The target is haloacid dehalogenase.

Target sequence: MDDTLCDYQKAKRNAISKVNHILREHGIDVDQFWKTYRVVEPVLWRQFLDKKIIKKEYRVRRYADPLRSLYEFPEELADELNRVYMKNANCAIELFEDVIPLLKILKEKQIIPVIFTSGPSDGQRDKLKALSLEELVEHIYISEEIGVSKPSVDAFEFVLKKLDAHPEEVLMVGDSLEDDIKGAEQAQIRAVLIDRDHKYQEYAGEKIDTLLDLLPLL

Starting nanobody, numbered sequentially along the chain: QVQLQESGGGLVQAGGSLRLSCAASGTIDNILSMGWYRQAPGKEREFVAAINWFGSTKYADSVKGRFTISRDNAKNTVYLQMNSLKPEDTAVYYCAVRIFDASLGRGVDYWGQGTQVTVSS

In silico complex, binder last:
């Protein structure tokens, strides 16, 4: 969903700008905070997806752990920073302009669209609501709701079973080489990488720049 | 410019039926959903029914089994068949249409002027 269907990077930049404002109001070195955050957050995120920590712990610690050497009351400020980030990242988000045209063509061709996304249920459901995607796509699978995460084969097999579909009947499209492409291929699902930012120029597999580039492959 | 034209309201005896219509016209690309809300005097506007892009319907608990929403895609028109009407169904009924706005990257809601439904006991 993020960076495949909606411009999450734009929403993220706006939310980070608001977080930075709060950090500066408390006299915190913004550059030092984010330097530590970028080391800590990916580890916590993987632990959350692997169910080693709960959602509340992930959300608090991603801000509190960077704050521990920078601020006297890291837990209280971390809760505020999380609320501000979540509000701005999840509720002020936009669909990419190629999504609705693709969905129209899929409907004409009787191809069933499916959303298969990672993350906390509340945050993902907030994005779906803001984007009106629940009005457009009937089949929606979120890692926290189904209990398994990409790139696990179990996650892809769960979705195949729910759809009553064989792997050869499904095409996976995503922007993450590890989670979407390699995950789908391990489940014997054809996968197409969408590379909107041209980050994977050396990728030898199936790659597209926009969702409308899928049309020749259908 | 989006124009919504509601019709079919009026006065009816309790237990009777009415059919509301709402036709959307103008620059109406990418209709995501169509629906009905109602507002009784002194109360907040409340959800009644909606039908989305792939034909799924939703109903308020107070109208389930009595009201049926449907649409004619060729005419961009939504209907509300209201059966077994009760005095508490008395309200102004508003058509609501959500249309994708490409410049905003999200759906935008449009509202009709409303049509009065009055159910006498």
């Amino acid at each position: 969903m993020d960076d495949t269907l909606c411009d999450y990077q734009k929403a993220k930049r706006n939310a980070i700008s608001k977080v930075n404002h709060i950090l500066r109001e408390h006299g915190i070195d913004v550059d030092q905070f984010w330097k530590t955050y970028r080391v800590v957050e990916p580890v916590l995120w993987r632990q959350f997806l692997d169910k080693k920590i709960i959602k509340k712990e992930y959300r608090v610690r991603r801000y509190a752990d960077p704050l521990r050497s920078l601020y006297e009351f890291p837990e209280e400020l971390a809760d505020e920073l999380n609320r501000v980030y979540m509000k701005n990242a999840n509720c002020a988000i936009e669909l990419f302009e190629d999504v609705i045209p693709l969905l129209k063509i899929l409907k004409e061709k009787q191809i069933i669209p499916v959303i298969f996304t990672s993350g906390p249920s509340d945050g993902q459901r907030d994005k779906l609501k803001a984007l009106s995607l629940e009005e457009l796509v009937e089949h929606i699978y979120i890692s926290e709701e189904i209990g398994v995460s990409k790139p696990s084969v179990d996650a892809f097999e769960f979705v195949l079973k729910k759809l009553d579909a064989h792997p050869e009947e499904v095409l996976m499209v995503g922007d993450s080489l590890e989670d979407d492409i390699k995950g789908a291929e391990q489940a014997q699902i054809r996968a197409v990488l969408i590379d909107r930012d041209h980050k994977y120029q050396e990728y030898a597999g199936e790659k597209i720049d926009t969702l409308l580039d899928l049309l020749p492959l259908l | 410019q989006v124009q919504l034209q509601e019709s079919g309201g009026g006065l009816v005896q309790a237990g009777g039926s009415l059919r509301l219509s709402c036709a959307a016209s103008g620059t109406i690309d990418n209709i995501l959903s169509m629906g009905w809300y109602r507002q009784a005097p002194g109360k907040e506007r409340e959800f009644v029914a909606a039908i989305n892009w792939f034909g799924s319907t939703k109903y308020a608990d107070s109208v389930k089994g009595r009201f049926t929403i449907s649409r004619d895609n060729a005419k961009n028109t939504v209907y509300l068949q209201m059966n077994s009407l009760k005095p508490e169904d008395t309200a102004v009924y508003y058509c609501a249409v959500r249309i994708f706005d490409a410049s905003l990257g999200r759906g935008v809601d449009y509202w009709g002027q409303g049509t009065q439904v009055t159910v006498s006991s």

All structures and binding effects described here come from computational prediction, not from measurement.

The first mutant, Gly107Ala, is predicted to be a large regression from the starting nanobody, which remains the reference. Gly107, in the binder's CDR3 loop, only grazes target Ser132. With alanine there, the complex cannot be placed reliably, so no contacts explain the loss. The loop may need glycine's small size or backbone freedom.

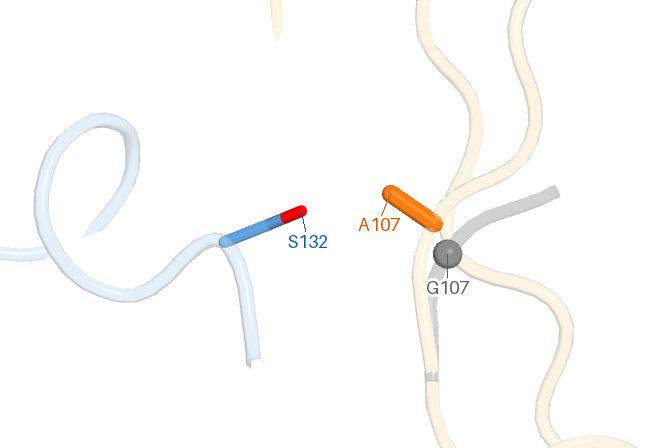
Gly107Ala beside target Ser132, with the old side chain in gray, the new one in orange and the target in blue. These views use one predicted model apiece and draw its polar contacts as dashes; the description keeps to bonds found in a majority of the models.

Should the binder carry Ser33Lys, its predicted affinity rises sharply. Ser33, in CDR1, scarcely reaches target Glu135, whereas the longer, positive lysine lies against it and forms a salt bridge. That pairing probably explains the gain, even though binder Arg98 loses its own bridge to Glu135 and framework Arg71 now sits near the like charge of target Lys107. This mutant becomes the reference.

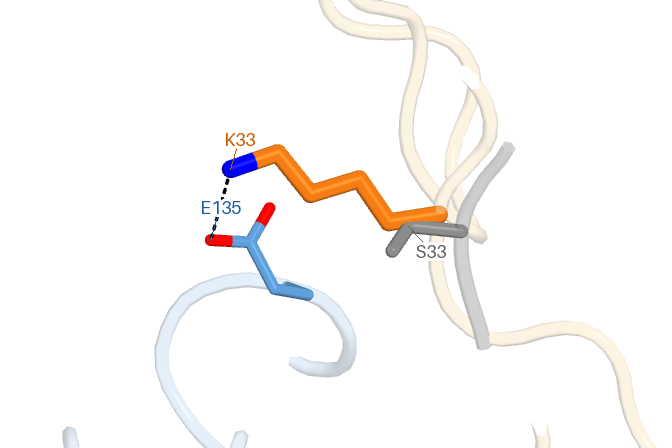
Ser33Lys, shown with target Glu135.

For Phe100Ile, the computed binding outlook is strongly negative. The CDR3 phenylalanine rests on target Leu95 and Ile100, a hydrophobic patch, and the mutant yields no trustworthy binding arrangement. Isoleucine is also hydrophobic, but branched rather than flat, which suggests that shape matters here. Phe100 stays.

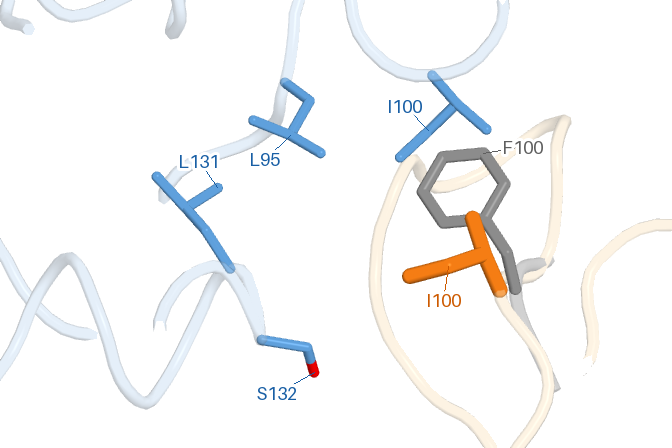
Phe100Ile, shown with target Leu95, Ile100, Leu131 and Ser132.

The Arg106Trp mutant's predicted affinity drops steeply. Arg106, in CDR3, donates a hydrogen bond to the backbone of target Cys91. With tryptophan, the binder's placement is uncertain, so it is only an inference that a rigid, bulky ring cannot replace arginine's long polar reach.

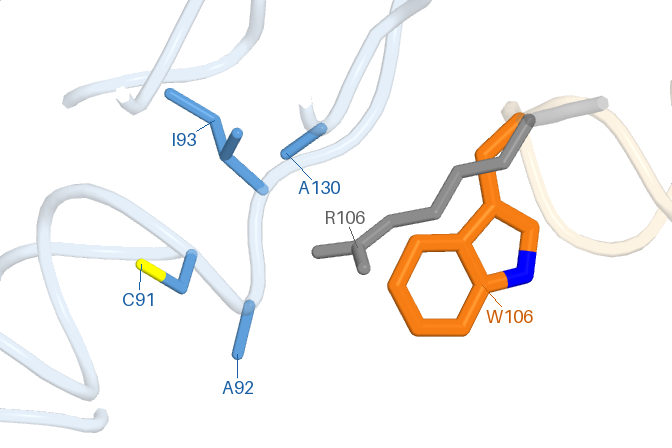
Arg106Trp near target Cys91, Ala92, Ile93 and Ala130.

Leu32Met is modelled as essentially no change from the reference. In CDR1, leucine sits against target Leu136. Methionine keeps that contact and extends to target Ser132, while binder Asp29 gains a backbone hydrogen bond to target Lys104. Added contacts do not necessarily improve a design, and the mutation is not kept.

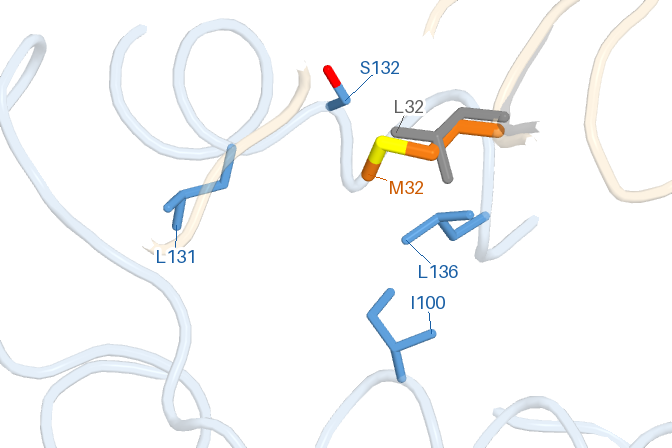
Leu32Met among target Ile100, Leu131, Ser132 and Leu136.

If the binder carries Arg106Asn, its affinity is expected to fall. The hydrogen bond to the target's Cys91 backbone disappears, and asparagine merely brushes target Ile93 and Ala130. Polarity alone seems insufficient: together with the tryptophan result, this points to a need for a long, flexible donor.

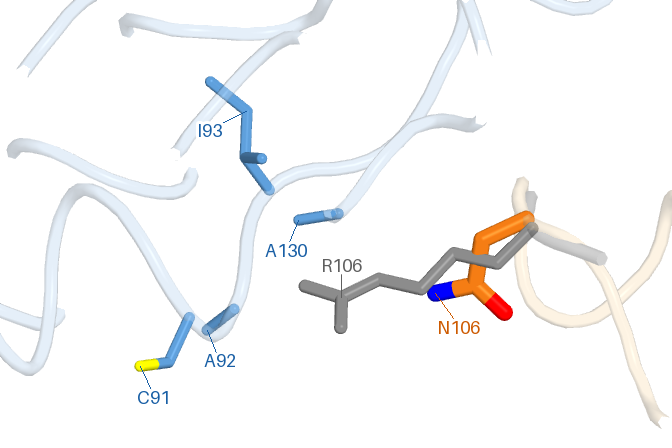
Arg106Asn near target Cys91, Ala92, Ile93 and Ala130.

The predicted outlook for Asn52Arg is much weaker binding. Asn52, in CDR2, lies against target Glu135. Arginine keeps that contact and adds a salt bridge, and binder Arg98 regains its bridge to the same glutamate. These contacts look favorable and do not explain the result. Perhaps a large side chain crowds a site that binder Lys33 already serves.

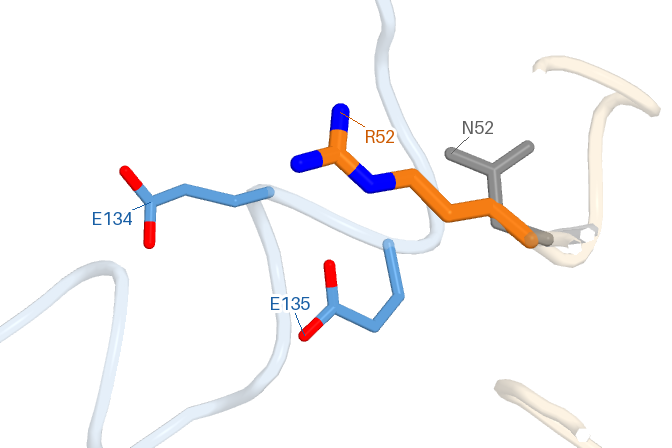
Asn52Arg beside target Glu134 and Glu135.

The Leu32Ile mutant's computed affinity increases. Where leucine meets target Leu136, isoleucine also contacts Ser132 and Glu135. The two side chains are the same size, but isoleucine branches closer to the backbone, which may fit this surface more snugly than leucine or flexible methionine does. The reference is now Leu32Ile/Ser33Lys.

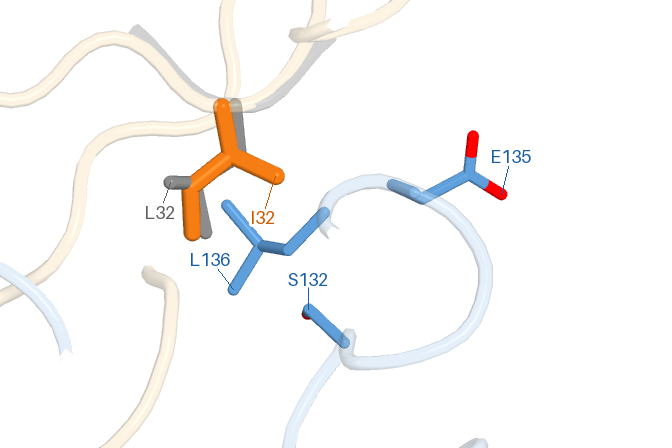
Leu32Ile, shown with target Ser132, Glu135 and Leu136.

Arg98Tyr is a predicted step down from the reference. At this stage Arg98, in CDR3, hydrogen-bonds to target Ser132, and tyrosine does the same. The close approach of binder Arg71 to target Lys107 also disappears, so the contacts do not account for the decline. Arginine's charge or flexibility may be useful near target Glu135.

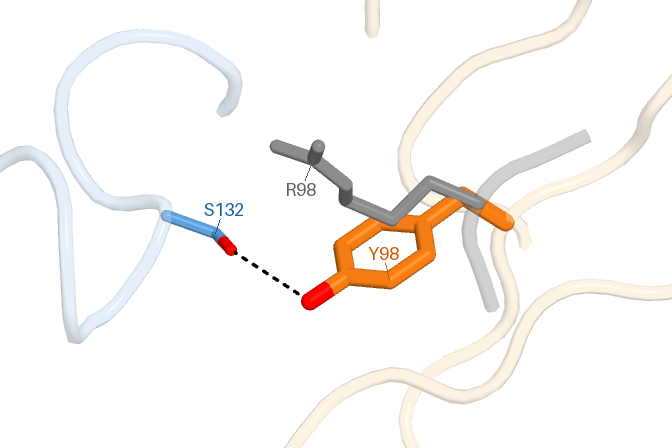
Arg98Tyr beside target Ser132.

With Gly105Tyr in the binder, modelled affinity falls a long way. This CDR3 glycine forms a backbone-to-backbone hydrogen bond with target Leu95. Tyrosine preserves the bond and adds contact with target Glu94, so no lost interaction is to blame. One possibility is that accommodating a side chain strains the loop where the backbones meet.

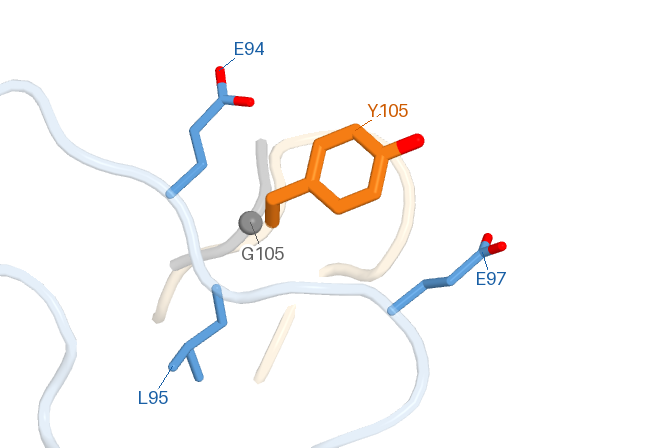
Gly105Tyr near target Glu94, Leu95 and Glu97.

For Phe100His, the predicted binding outlook is positive. Histidine rests on target Leu95 and Ile100 just as phenylalanine does, leaving the gain unexplained by contacts alone. It retains the flat ring that isoleucine lacks, and its smaller, more polar ring may suit the site better. The reference becomes Leu32Ile/Ser33Lys/Phe100His.

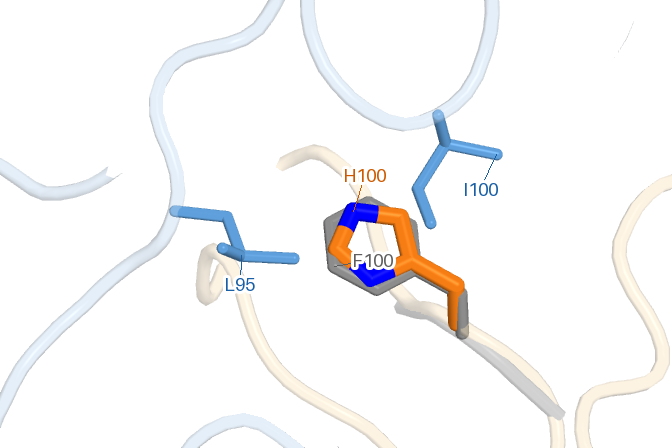
Phe100His, shown with target Leu95 and Ile100.

The His100Asn mutant's expected affinity decreases. Asparagine still touches target Ile100 but loses Leu95. Elsewhere, binder Trp53 no longer leans on target Lys107, and binder Arg71 is no longer close to that lysine. Asparagine is small and polar too, so histidine's advantage over it probably lies in a ring that spans the patch. His100 stays.

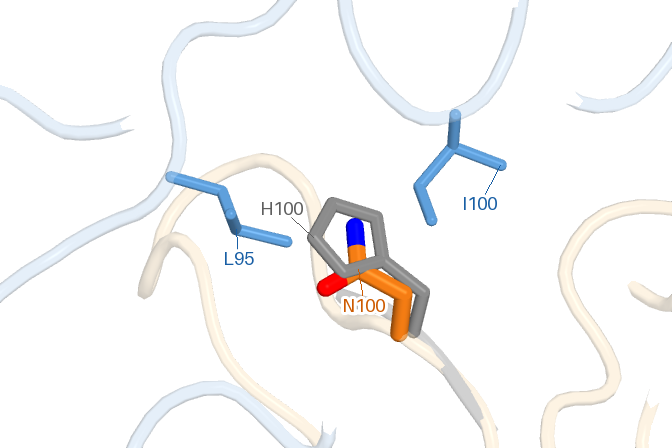
His100Asn, shown with target Leu95 and Ile100.

Gly107Gln is computed to be a regression from the reference. In place of glycine's faint contact with target Ser132, glutamine settles against target Leu131 and Ser132 and hydrogen-bonds to the backbone of Ala130 and Leu131. However, binder Asn30 loses contact with target Ile100, and binder Arg98 loses its hydrogen bond to Ser132. The local gains appear to cost some of the surrounding fit.

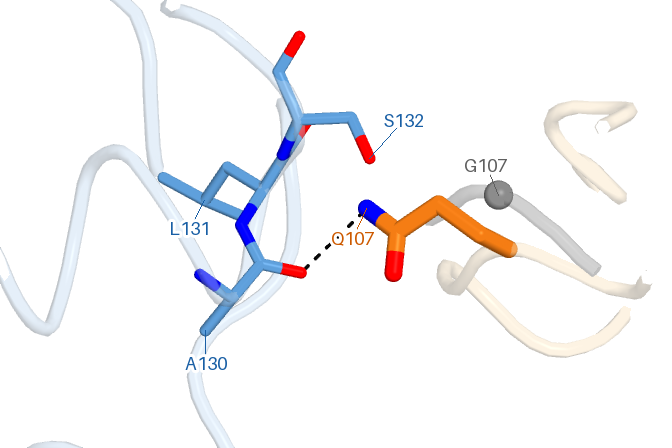
Gly107Gln near target Ala130, Leu131 and Ser132.

Should the binder carry Gly107Tyr, its predicted affinity falls. Tyrosine also lies against target Leu131 and Ser132, with a hydrogen bond to the Leu131 backbone. Meanwhile, binder Ile32 parts from target Ser132 and Glu135, and binder His100 from target Leu95. Since even alanine fares badly here, the likely problem is having any side chain at this point in the loop.

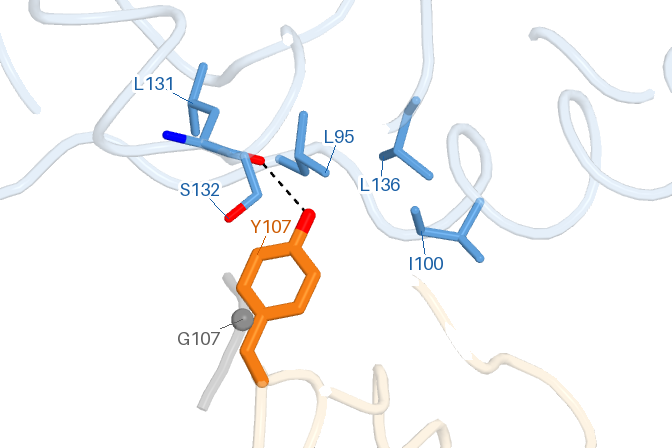
Gly107Tyr among target Leu95, Ile100, Leu131, Ser132 and Leu136.

The modelled binding outlook for Asn52Tyr is sharply negative. In the current reference, Asn52 both touches and hydrogen-bonds to target Glu135, and tyrosine keeps only the touch. Binder Arg98 trades its hydrogen bond to target Ser132 for contact and a salt bridge with Glu135. As with Asn52Arg, added bulk seems to disturb the arrangement around this glutamate.

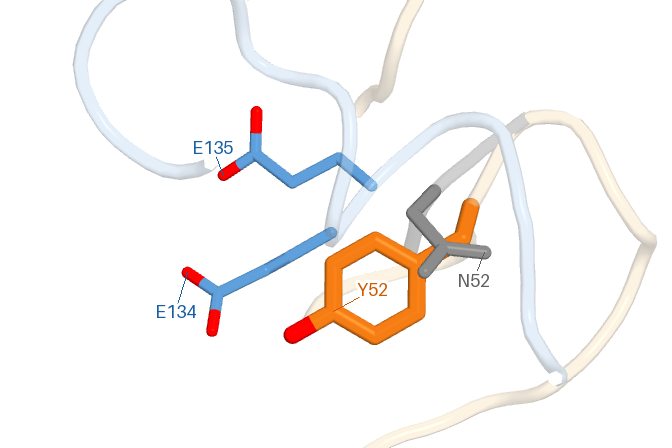
Asn52Tyr beside target Glu134 and Glu135.

The Gly105Ser mutant's predicted affinity decreases. Like tyrosine, serine retains glycine's backbone hydrogen bond with target Leu95 and adds contact with target Glu94, so again the contacts reveal no cause. The loss is smaller than with tyrosine, consistent with a position that prefers glycine and suffers more from larger replacements.

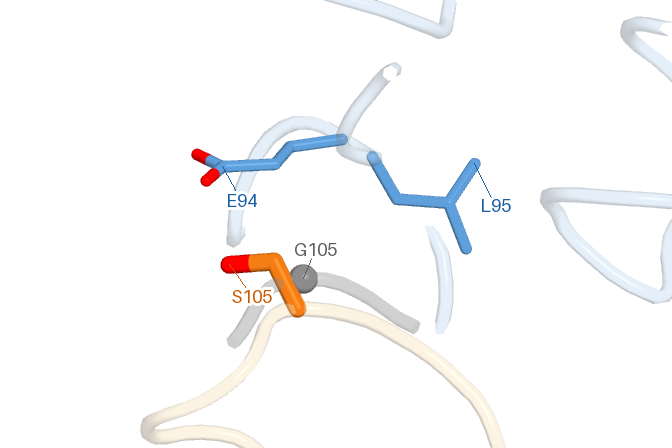
Gly105Ser near target Glu94 and Leu95.

The best design in the series is Leu32Ile/Ser33Lys/Phe100His. It is predicted to bind far better than the starting nanobody, and its interface is modelled with confidence.

Final sequence: QVQLQESGGGLVQAGGSLRLSCAASGTIDNIIKMGWYRQAPGKEREFVAAINWFGSTKYADSVKGRFTISRDNAKNTVYLQMNSLKPEDTAVYYCAVRIHDASLGRGVDYWGQGTQVTVSS

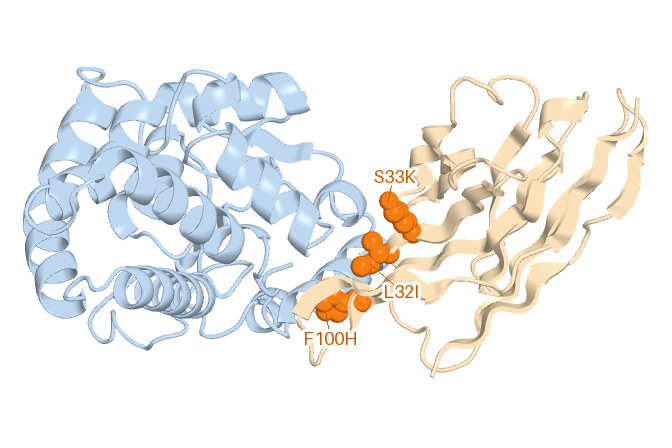
The whole final complex, with the target in pale blue, the binder in pale orange and the side chains changed by Leu32Ile/Ser33Lys/Phe100His as orange spheres.

The predictions favor a binder organized around target Glu135 and Leu136. On the binder, that means lysine at position 33 for a salt bridge to Glu135, a compact asparagine at 52 to hydrogen-bond to it, and isoleucine at 32 to fit against Ser132, Glu135 and Leu136. Binder Trp53 covers target Leu103, Lys104, Lys107 and Leu136 and pairs its backbone with that of Glu135. Binder Phe54 lies along target Glu135 through Glu138, and binder Asn30 meets target Ile100. Positions 30, 53 and 54 are never varied, so their importance is inferred from contacts alone.

In CDR3, the predictions favor a flat ring at position 100, with histidine the best of those tried, across target Leu95 and Ile100. They also favor arginine at binder positions 98 and 106, and glycine at 105 and 107, with Gly105 bonding to the backbone of target Leu95. The changes to avoid are bulk at 52, loss of the ring at 100, replacement of either arginine, and side chains in place of those glycines, even when the substitution appears to add contacts.